Researcher: The target is a viral terminal repeat-encoded protein, or possibly one domain of it: MLKMKINQLNNAKKLYETLFAIEFDSTIEEDWTIDNDSLEAKLFLELSDEGKKVYAMSHAKQWANIVMDMEEEEYRSYYGNDLDYILEEM

The starting binder is a nanobody, numbered sequentially along its chain: QVQLQESGGGLVQAGGSLRLSCTASGRTVSDYSMGWFRQAPGKEREFVATVQSILGIPDYADSVKGRFTISRDNAKNTVYLQMNSLKPEDTAVYYCAALIGFSSRRVEKYPYWGQGTQVTVSS

Predicted complex (target, then binder):
């Protein structure tokens, strides 16, 4: 049931956009550098604005594909009910 | 969900070499940022090396840079840590970890872990 709801076109788009916003929101820049001091994060911050968007979208795409493939137990383990609003706009 | 199994630990003399393996099941290792962390007795788990999912660029702790190499073999769904010029201070339990998204040096960012493999470097 949950996997089918997530795989609906509008819900899949909303999941993708939500995961992107969680990871790469415009307000993240300061908090991002506090919480993620990896070489990857440092190189990401040196990209142009367009380069940042392209790179972050590649990550968000991989992430969304993993989440859409999760069984309900794994999904609930990591997100609980926090993303249920994505599923409610059917 | 991804399950991780480390192997290749053991006892080795200082100056020696060892290769650790982390085999993933349930998911494809190349979809994750993968990392190696270690924990010596009485210390907190610390960053050793990561390899990013998108471009495969490695990142290393300063204490191991030039001595350790992280790599992936996607055909075997396995990540390796080649450890050269080993020192007694490298003695620790080594853990493989996986993370969705950007790689991180921070232990608390990683939701997926193996059970660890012991490396002991004698003088």
């Amino acid at each position: 049931m949950l996997k089918m709801k997530i795989n609906q076109l509008n819900n899949a788009k909303k999941l993708y956009e939500t995961l992107f916003a969680i990871e790469f929101d415009s307000t993240i820049e300061e908090d991002w550098t506090i919480d993620n001091d990896s070489l990857e994060a440092k190189l990401f911050l040196e990209l142009s604005d367009e380069g940042k968007k392209v790179y972050a979208m590649s990550h968000a795409k991989q992430w969304a594909n993993i989440v859409m493939d999760m069984e309900e137990e794994e999904y609930r383990s990591y997100y609980g009910n926090d993303l249920d609003y994505i599923l409610e706009e059917m | 969900q991804v399950q991780l199994q480390e192997s290749g630990g053991g006892l080795v003399q200082a100056g020696g070499s060892l290769r650790l393996s982390c085999t993933a099941s349930g998911r494809t290792v190349s979809d994750y940022s993968m990392g190696w962390f270690r924990q010596a007795p009485g210390k907190e788990r610390e960053f050793v090396a990561t390899v990013q999912s998108i471009l495969g660029i490695p990142d290393y702790a300063d204490s191991v840079k030039g001595r350790f190499t992280i790599s992936r073999d996607n055909a075997k769904n396995t990540v390796y840590l080649q450890m050269n010029s080993l020192k007694p201070e490298d003695t620790a339990v080594y853990y493989c970890a996986a993370l969705i998204g950007f790689s991180s040096r921070r232990v608390e960012k990683y939701p997926y872990w193996g059970q660890g493999t012991q490396v002991t470097v004698s003088s």

Where does it sit?

Modeller: On a mostly helical surface. The binder's CDR1 touches target Ile66 and Glu74, while CDR2 lies against Leu39, Glu40 and the helix carrying Tyr55, His59 and Gln62. CDR3 stretches from the target's Asp35 to Ser38 loop across to Trp63 and Tyr78. Every structure and binding outcome here comes from computation, with nothing measured. Each candidate is compared with the reference, the best design so far, and mutations are always in the binder.

Researcher: Is tyrosine 32 to leucine deleterious to binding?

Modeller: Yes, it is predicted to be. In the reference, this CDR1 tyrosine rests against target Ile66. The candidate has no reliable pose, so whether leucine could replace that contact is unclear.

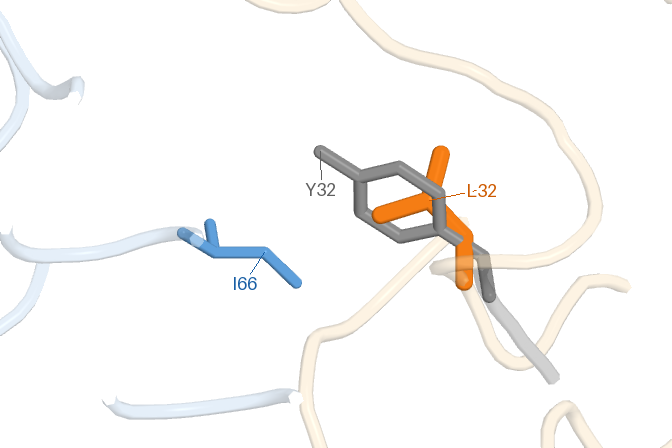
Tyrosine 32 to leucine beside target Ile66, with the old side chain gray, the new one orange and target residues blue. Dashes in these pictures mark polar contacts in a single prediction; the text counts only contacts that most of the models share.

Researcher: Verdict on arginine 106 to glycine?

Modeller: Detrimental, by prediction. This CDR3 arginine lies against target Asp35 and hydrogen-bonds to the backbone of Ile34 and Asp35. Glycine keeps no lasting contact, and removing a positive charge beside an acidic loop probably adds to the cost.

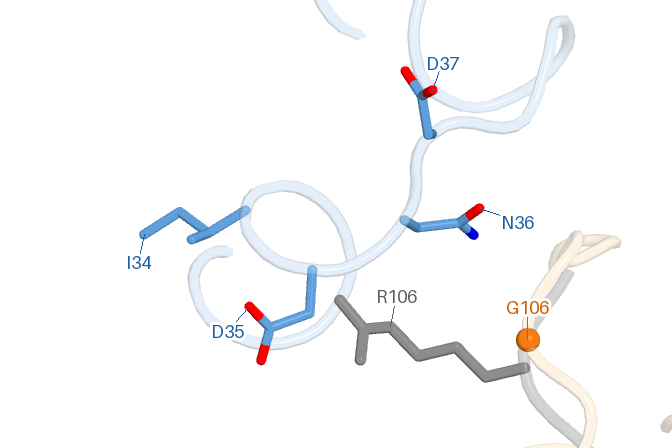
Arginine 106 to glycine, with target Ile34, Asp35, Asn36 and Asp37.

Researcher: What is the net effect of glycine 101 to alanine?

Modeller: A predicted loss in binding. The CDR3 glycine only grazes target His59, whereas alanine meets Trp63. Some hydrogen bonds appear elsewhere, but binder Ile54 loses target Tyr55, Phe102 loses Phe44, and Ser103 loses its backbone bond to Ser38. That rearrangement may outweigh the gains.

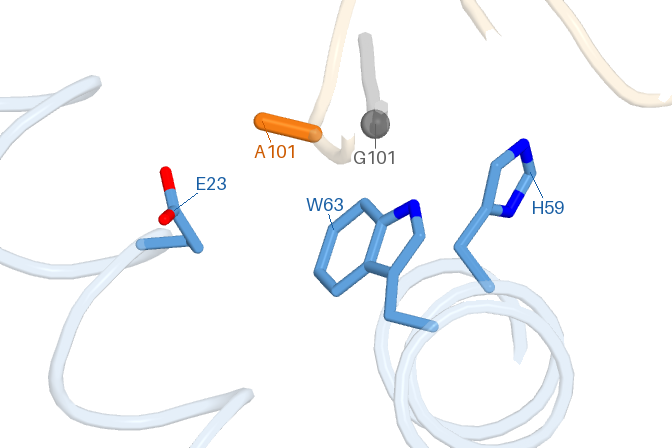
Glycine 101 to alanine, with target Glu23, His59 and Trp63.

Researcher: Is glutamine 52 to lysine deleterious?

Modeller: Yes, severely so in the prediction. The CDR2 glutamine sits against target Glu40 and hydrogen-bonds to Tyr55. Lysine might seem a natural partner for the glutamate, yet no dependable pose emerges. Perhaps the long, charged side chain cannot be accommodated.

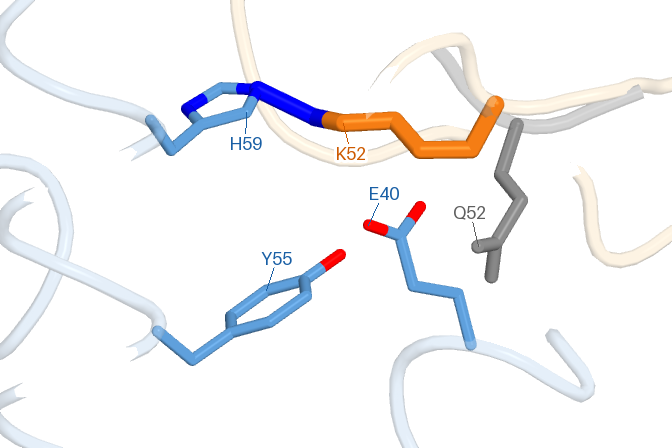
Glutamine 52 to lysine, with target Glu40, Tyr55 and His59.

Researcher: Verdict on serine 30 to glycine together with leucine 55 to serine?

Modeller: Predicted to be strongly detrimental, with the pose left uncertain. In the reference, Ser30 in CDR1 just brushes target Gln62, and Leu55 in CDR2 leans on target Tyr55. Losing that hydrophobic contact is a plausible cause, but the two mutations cannot be separated.

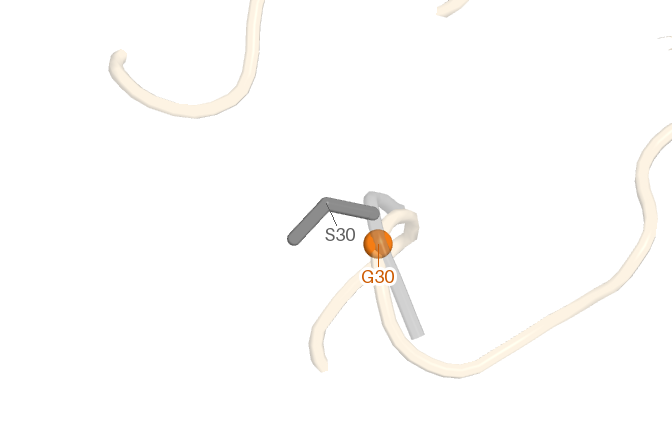
Serine 30 to glycine, with no target residue close enough to be drawn.

Researcher: What is the net effect of serine 33 to glycine?

Modeller: A computed loss. The CDR1 serine skims target Glu40, and glycine has no stable contact. Binder Lys109 gains a salt bridge to target Asp31, but binder Leu55 leaves target Tyr55 and the Ser103 backbone releases target Ser38. The serine may help by supporting neighbouring loops.

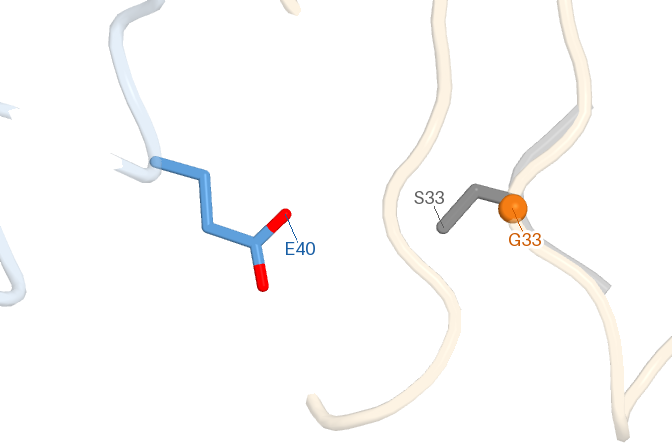
Serine 33 to glycine, with target Glu40.

Researcher: Is proline 111 to asparagine deleterious?

Modeller: No, it is predicted to be neutral. Both side chains rest on target Tyr78, so this CDR3 contact seems not to need the proline ring. The starting design remains the reference.

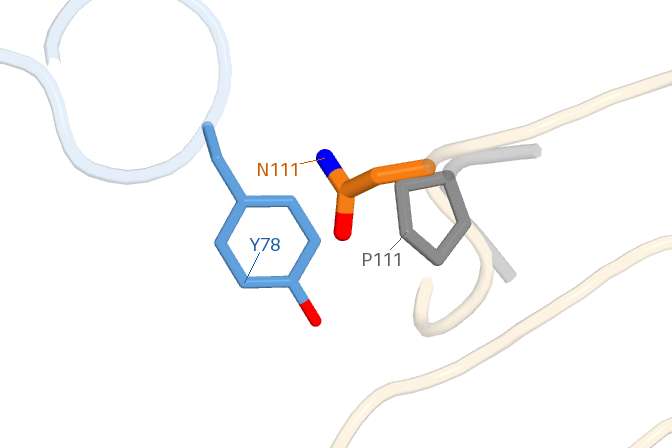
Proline 111 to asparagine, with target Tyr78.

Researcher: Verdict on glutamine 52 to serine?

Modeller: Beneficial in the prediction, so this becomes the reference. Serine still touches target Glu40 but gives up the hydrogen bond to Tyr55, and binder Arg105 comes off target Ser38. Meanwhile, binder Ile57 settles onto target Leu39, Glu40 and Leu43. A shorter residue at 52 probably lets CDR2 close in, which would also fit the lysine result.

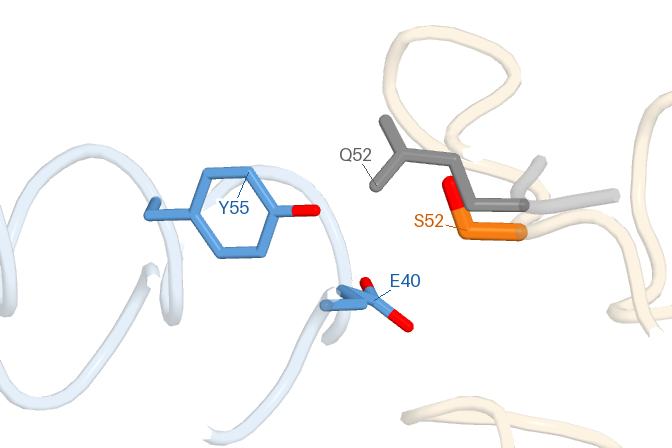
Glutamine 52 to serine, with target Glu40 and Tyr55.

Researcher: What is the net effect of isoleucine 57 to glutamate?

Modeller: A modelled loss. Where isoleucine covers target Leu39, Glu40 and Leu43, glutamate hardly reaches the leucines. Its charge is likely a poor match for a hydrophobic patch beside another acid. Contacts gained by binder Phe102 and Arg105 do not compensate.

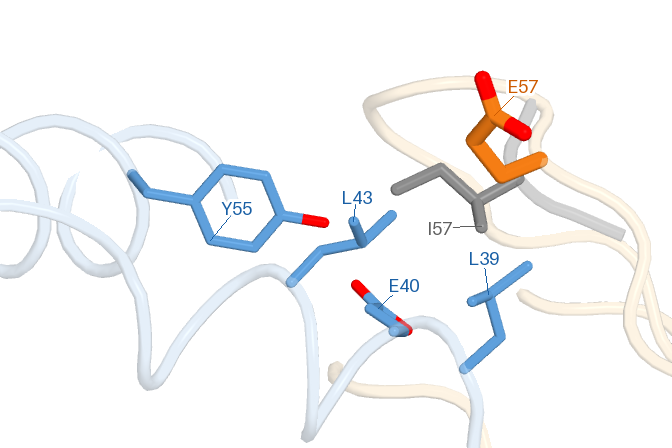
Isoleucine 57 to glutamate, with target Leu39, Glu40, Leu43 and Tyr55.

Researcher: Is phenylalanine 102 to histidine deleterious?

Modeller: No, it is predicted to be advantageous, and it joins Ser52 in the reference. This CDR3 ring keeps target Thr27, Trp32, Tyr55 and His59, lets go of Glu23, Glu40 and Phe44, and adds a hydrogen bond to Tyr55. The partly polar pocket seems to suit a ring that can hydrogen-bond. Elsewhere, the binder's Ser103 backbone trades target Ser38 for Asn36, Tyr32 leaves target Ile66, and Arg106 loses a salt bridge to target Asp35.

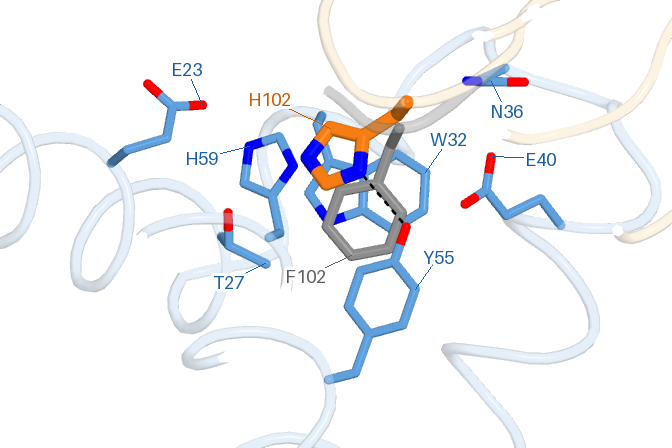
Phenylalanine 102 to histidine, with target residues including Thr27, Trp32, Tyr55 and His59.

Researcher: Verdict on isoleucine 54 to threonine with aspartate 59 to methionine?

Modeller: Heavily detrimental by prediction, and no trustworthy pose remains. In the reference's CDR2, Ile54 lies along target Tyr55, Ser58, His59 and Gln62, while Asp59 touches target Ser38 and Leu39 and hydrogen-bonds to the Leu39 backbone. Either mutation could be responsible.

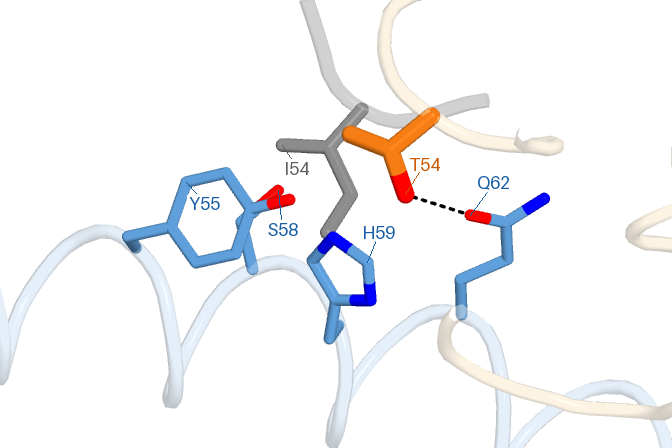
Isoleucine 54 to threonine, with target Tyr55, Ser58, His59 and Gln62.

Researcher: What is the net effect of aspartate 59 to phenylalanine?

Modeller: A large predicted loss, with no convincing placement of the binder. Aspartate can accept a hydrogen bond from the backbone of target Leu39. A phenyl ring cannot, and its bulk may also be a problem.

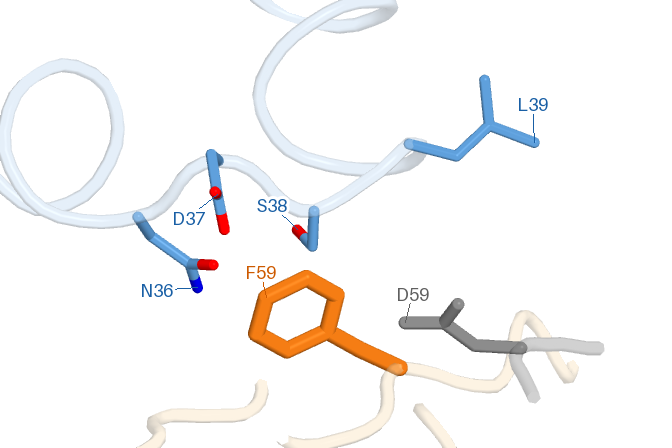
Aspartate 59 to phenylalanine, with target Asn36, Asp37, Ser38 and Leu39.

Researcher: Is serine 52 to arginine with isoleucine 100 to valine deleterious?

Modeller: Yes, the predicted loss is large and the pose unresolved. Ser52 touches target Glu40 in the reference, and Ile100 in CDR3 nestles against target Trp63, Ile66 and Tyr78. Arginine echoes the earlier lysine, but valine also shortens a hydrophobic contact, so neither can be blamed alone.

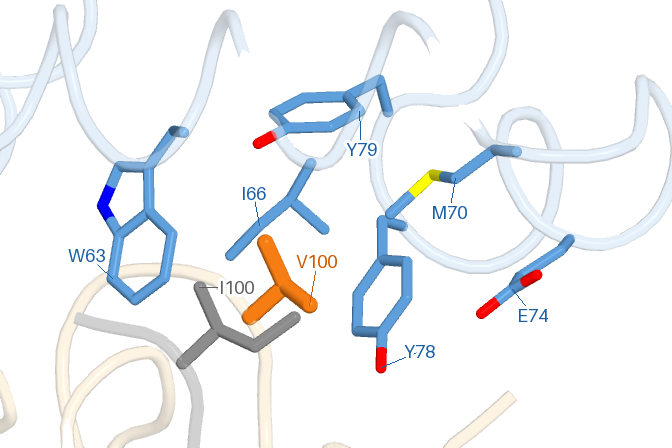
Isoleucine 100 to valine, with target residues including Trp63, Ile66 and Tyr78.

Researcher: Verdict on aspartate 31 to glutamate with serine 103 to asparagine?

Modeller: Neutral, as computed, so neither is kept. Either acid at 31 in CDR1 touches target Ile66. At 103 in CDR3, the backbone bonds to target Asn36 and Glu40 survive, while the other hydrogen bond moves from Glu40 to Ser38. Binder Arg27 and Leu55 gain contacts as Ser52, Ile54 and Ile57 shed some, perhaps an even trade.

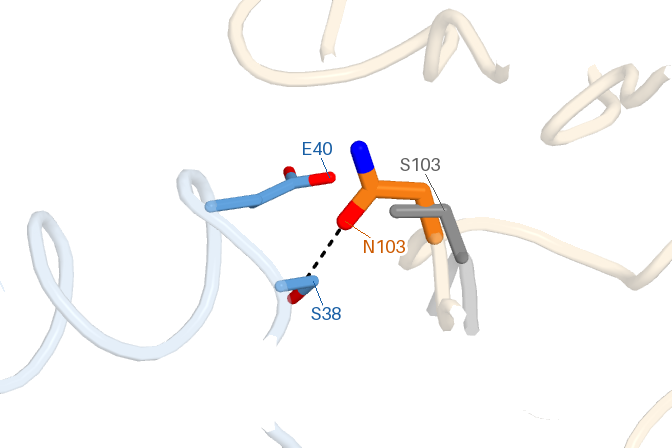
Serine 103 to asparagine, with target Ser38 and Glu40.

Researcher: What is the net effect of glycine 101 to leucine?

Modeller: No net effect is predicted, and glycine stays. It only brushes target His59 and Trp63, whereas leucine presses on both and reaches Glu23 and Gln62. Binder Pro111 gains target Tyr78, but Ile54 loses target Tyr55, as it does with alanine. Extra packing may offset that disturbance, though the two candidates start from different references.

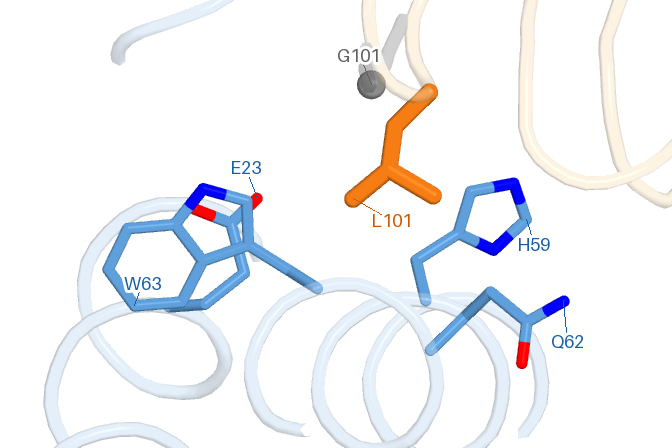
Glycine 101 to leucine, with target Glu23, His59, Gln62 and Trp63.

Researcher: Is aspartate 59 to leucine deleterious?

Modeller: Yes, markedly so in the prediction, and the pose is unreliable. Leucine is close to aspartate in shape but cannot hydrogen-bond to the backbone of target Leu39. Alongside the phenylalanine and methionine candidates, this suggests that polarity matters more here than size.

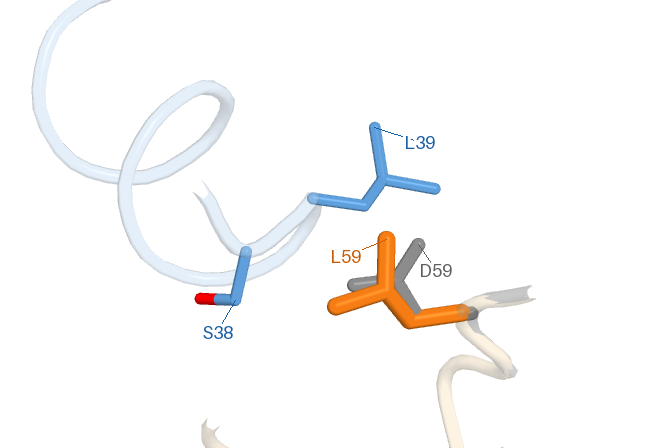
Aspartate 59 to leucine, laid onto the earlier design's pose, with target Ser38 and Leu39.

Researcher: Verdict on threonine 28 to alanine with serine 104 to asparagine?

Modeller: Predicted to be beneficial, and both are carried forward. Position 28 in CDR1 has no persistent target contact either way. In CDR3, Ser104 grazes target Asn36 and Ser38, and asparagine adds only a faint touch on Asp35. These contacts do not explain the gain, and neither mutation can be credited alone.

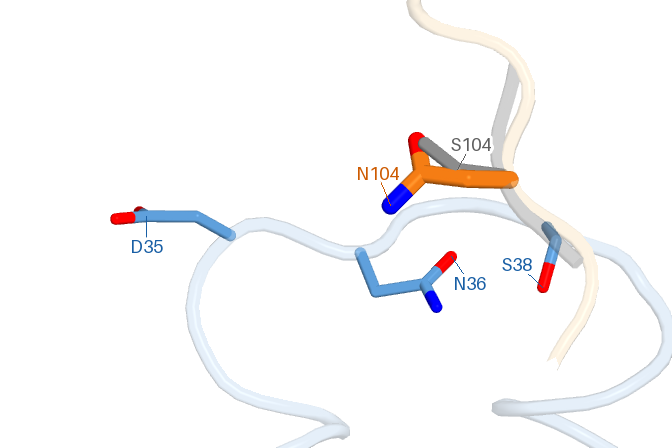
Serine 104 to asparagine, with target Asp35, Asn36 and Ser38.

Researcher: Which design is best overall?

Modeller: That one, combining Ala28, Ser52, His102 and Asn104. Its modelled interface is confident, and it is predicted to bind far better than the start: QVQLQESGGGLVQAGGSLRLSCTASGRAVSDYSMGWFRQAPGKEREFVATVSSILGIPDYADSVKGRFTISRDNAKNTVYLQMNSLKPEDTAVYYCAALIGHSNRRVEKYPYWGQGTQVTVSS

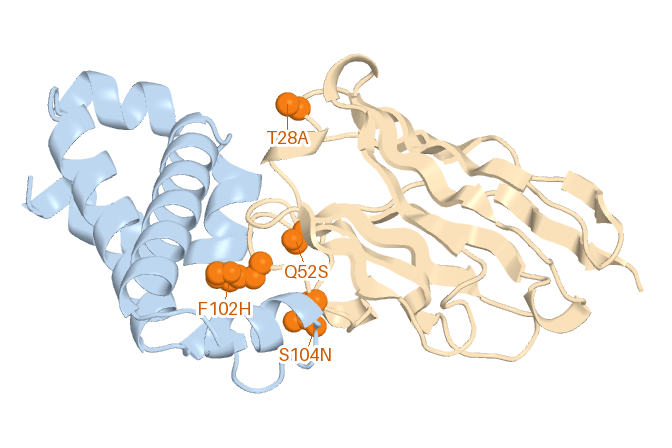
The final complex, with the target pale blue, the binder pale orange and side chains that differ from the start as orange spheres.

Researcher: So what does this target want from a binder?

Modeller: The predictions favor hydrophobic packing anchored by well-placed polar groups. In CDR2, they favor a small serine at 52, isoleucine at 57 on target Leu39 and Leu43, and aspartate at 59 bonding to the Leu39 backbone. In CDR3, they favor histidine at 102, which bonds to target Tyr55 and His59 in the final model, and arginine at 106 beside target Asp35. The binder's Ser103 backbone also holds target Asn36 and Glu40.

Binder Ile54 and Leu55 cover target Tyr55, and Ile100 meets target Trp63, Ile66 and Tyr78. They look worth keeping, though each is changed only in a pair.

The predictions disfavor long positive side chains at 52, an acid at 57, hydrophobic residues at 59, leucine at 32, and glycine at 33 or 106. Added bulk at 101 brings no predicted gain, even where it makes new contacts.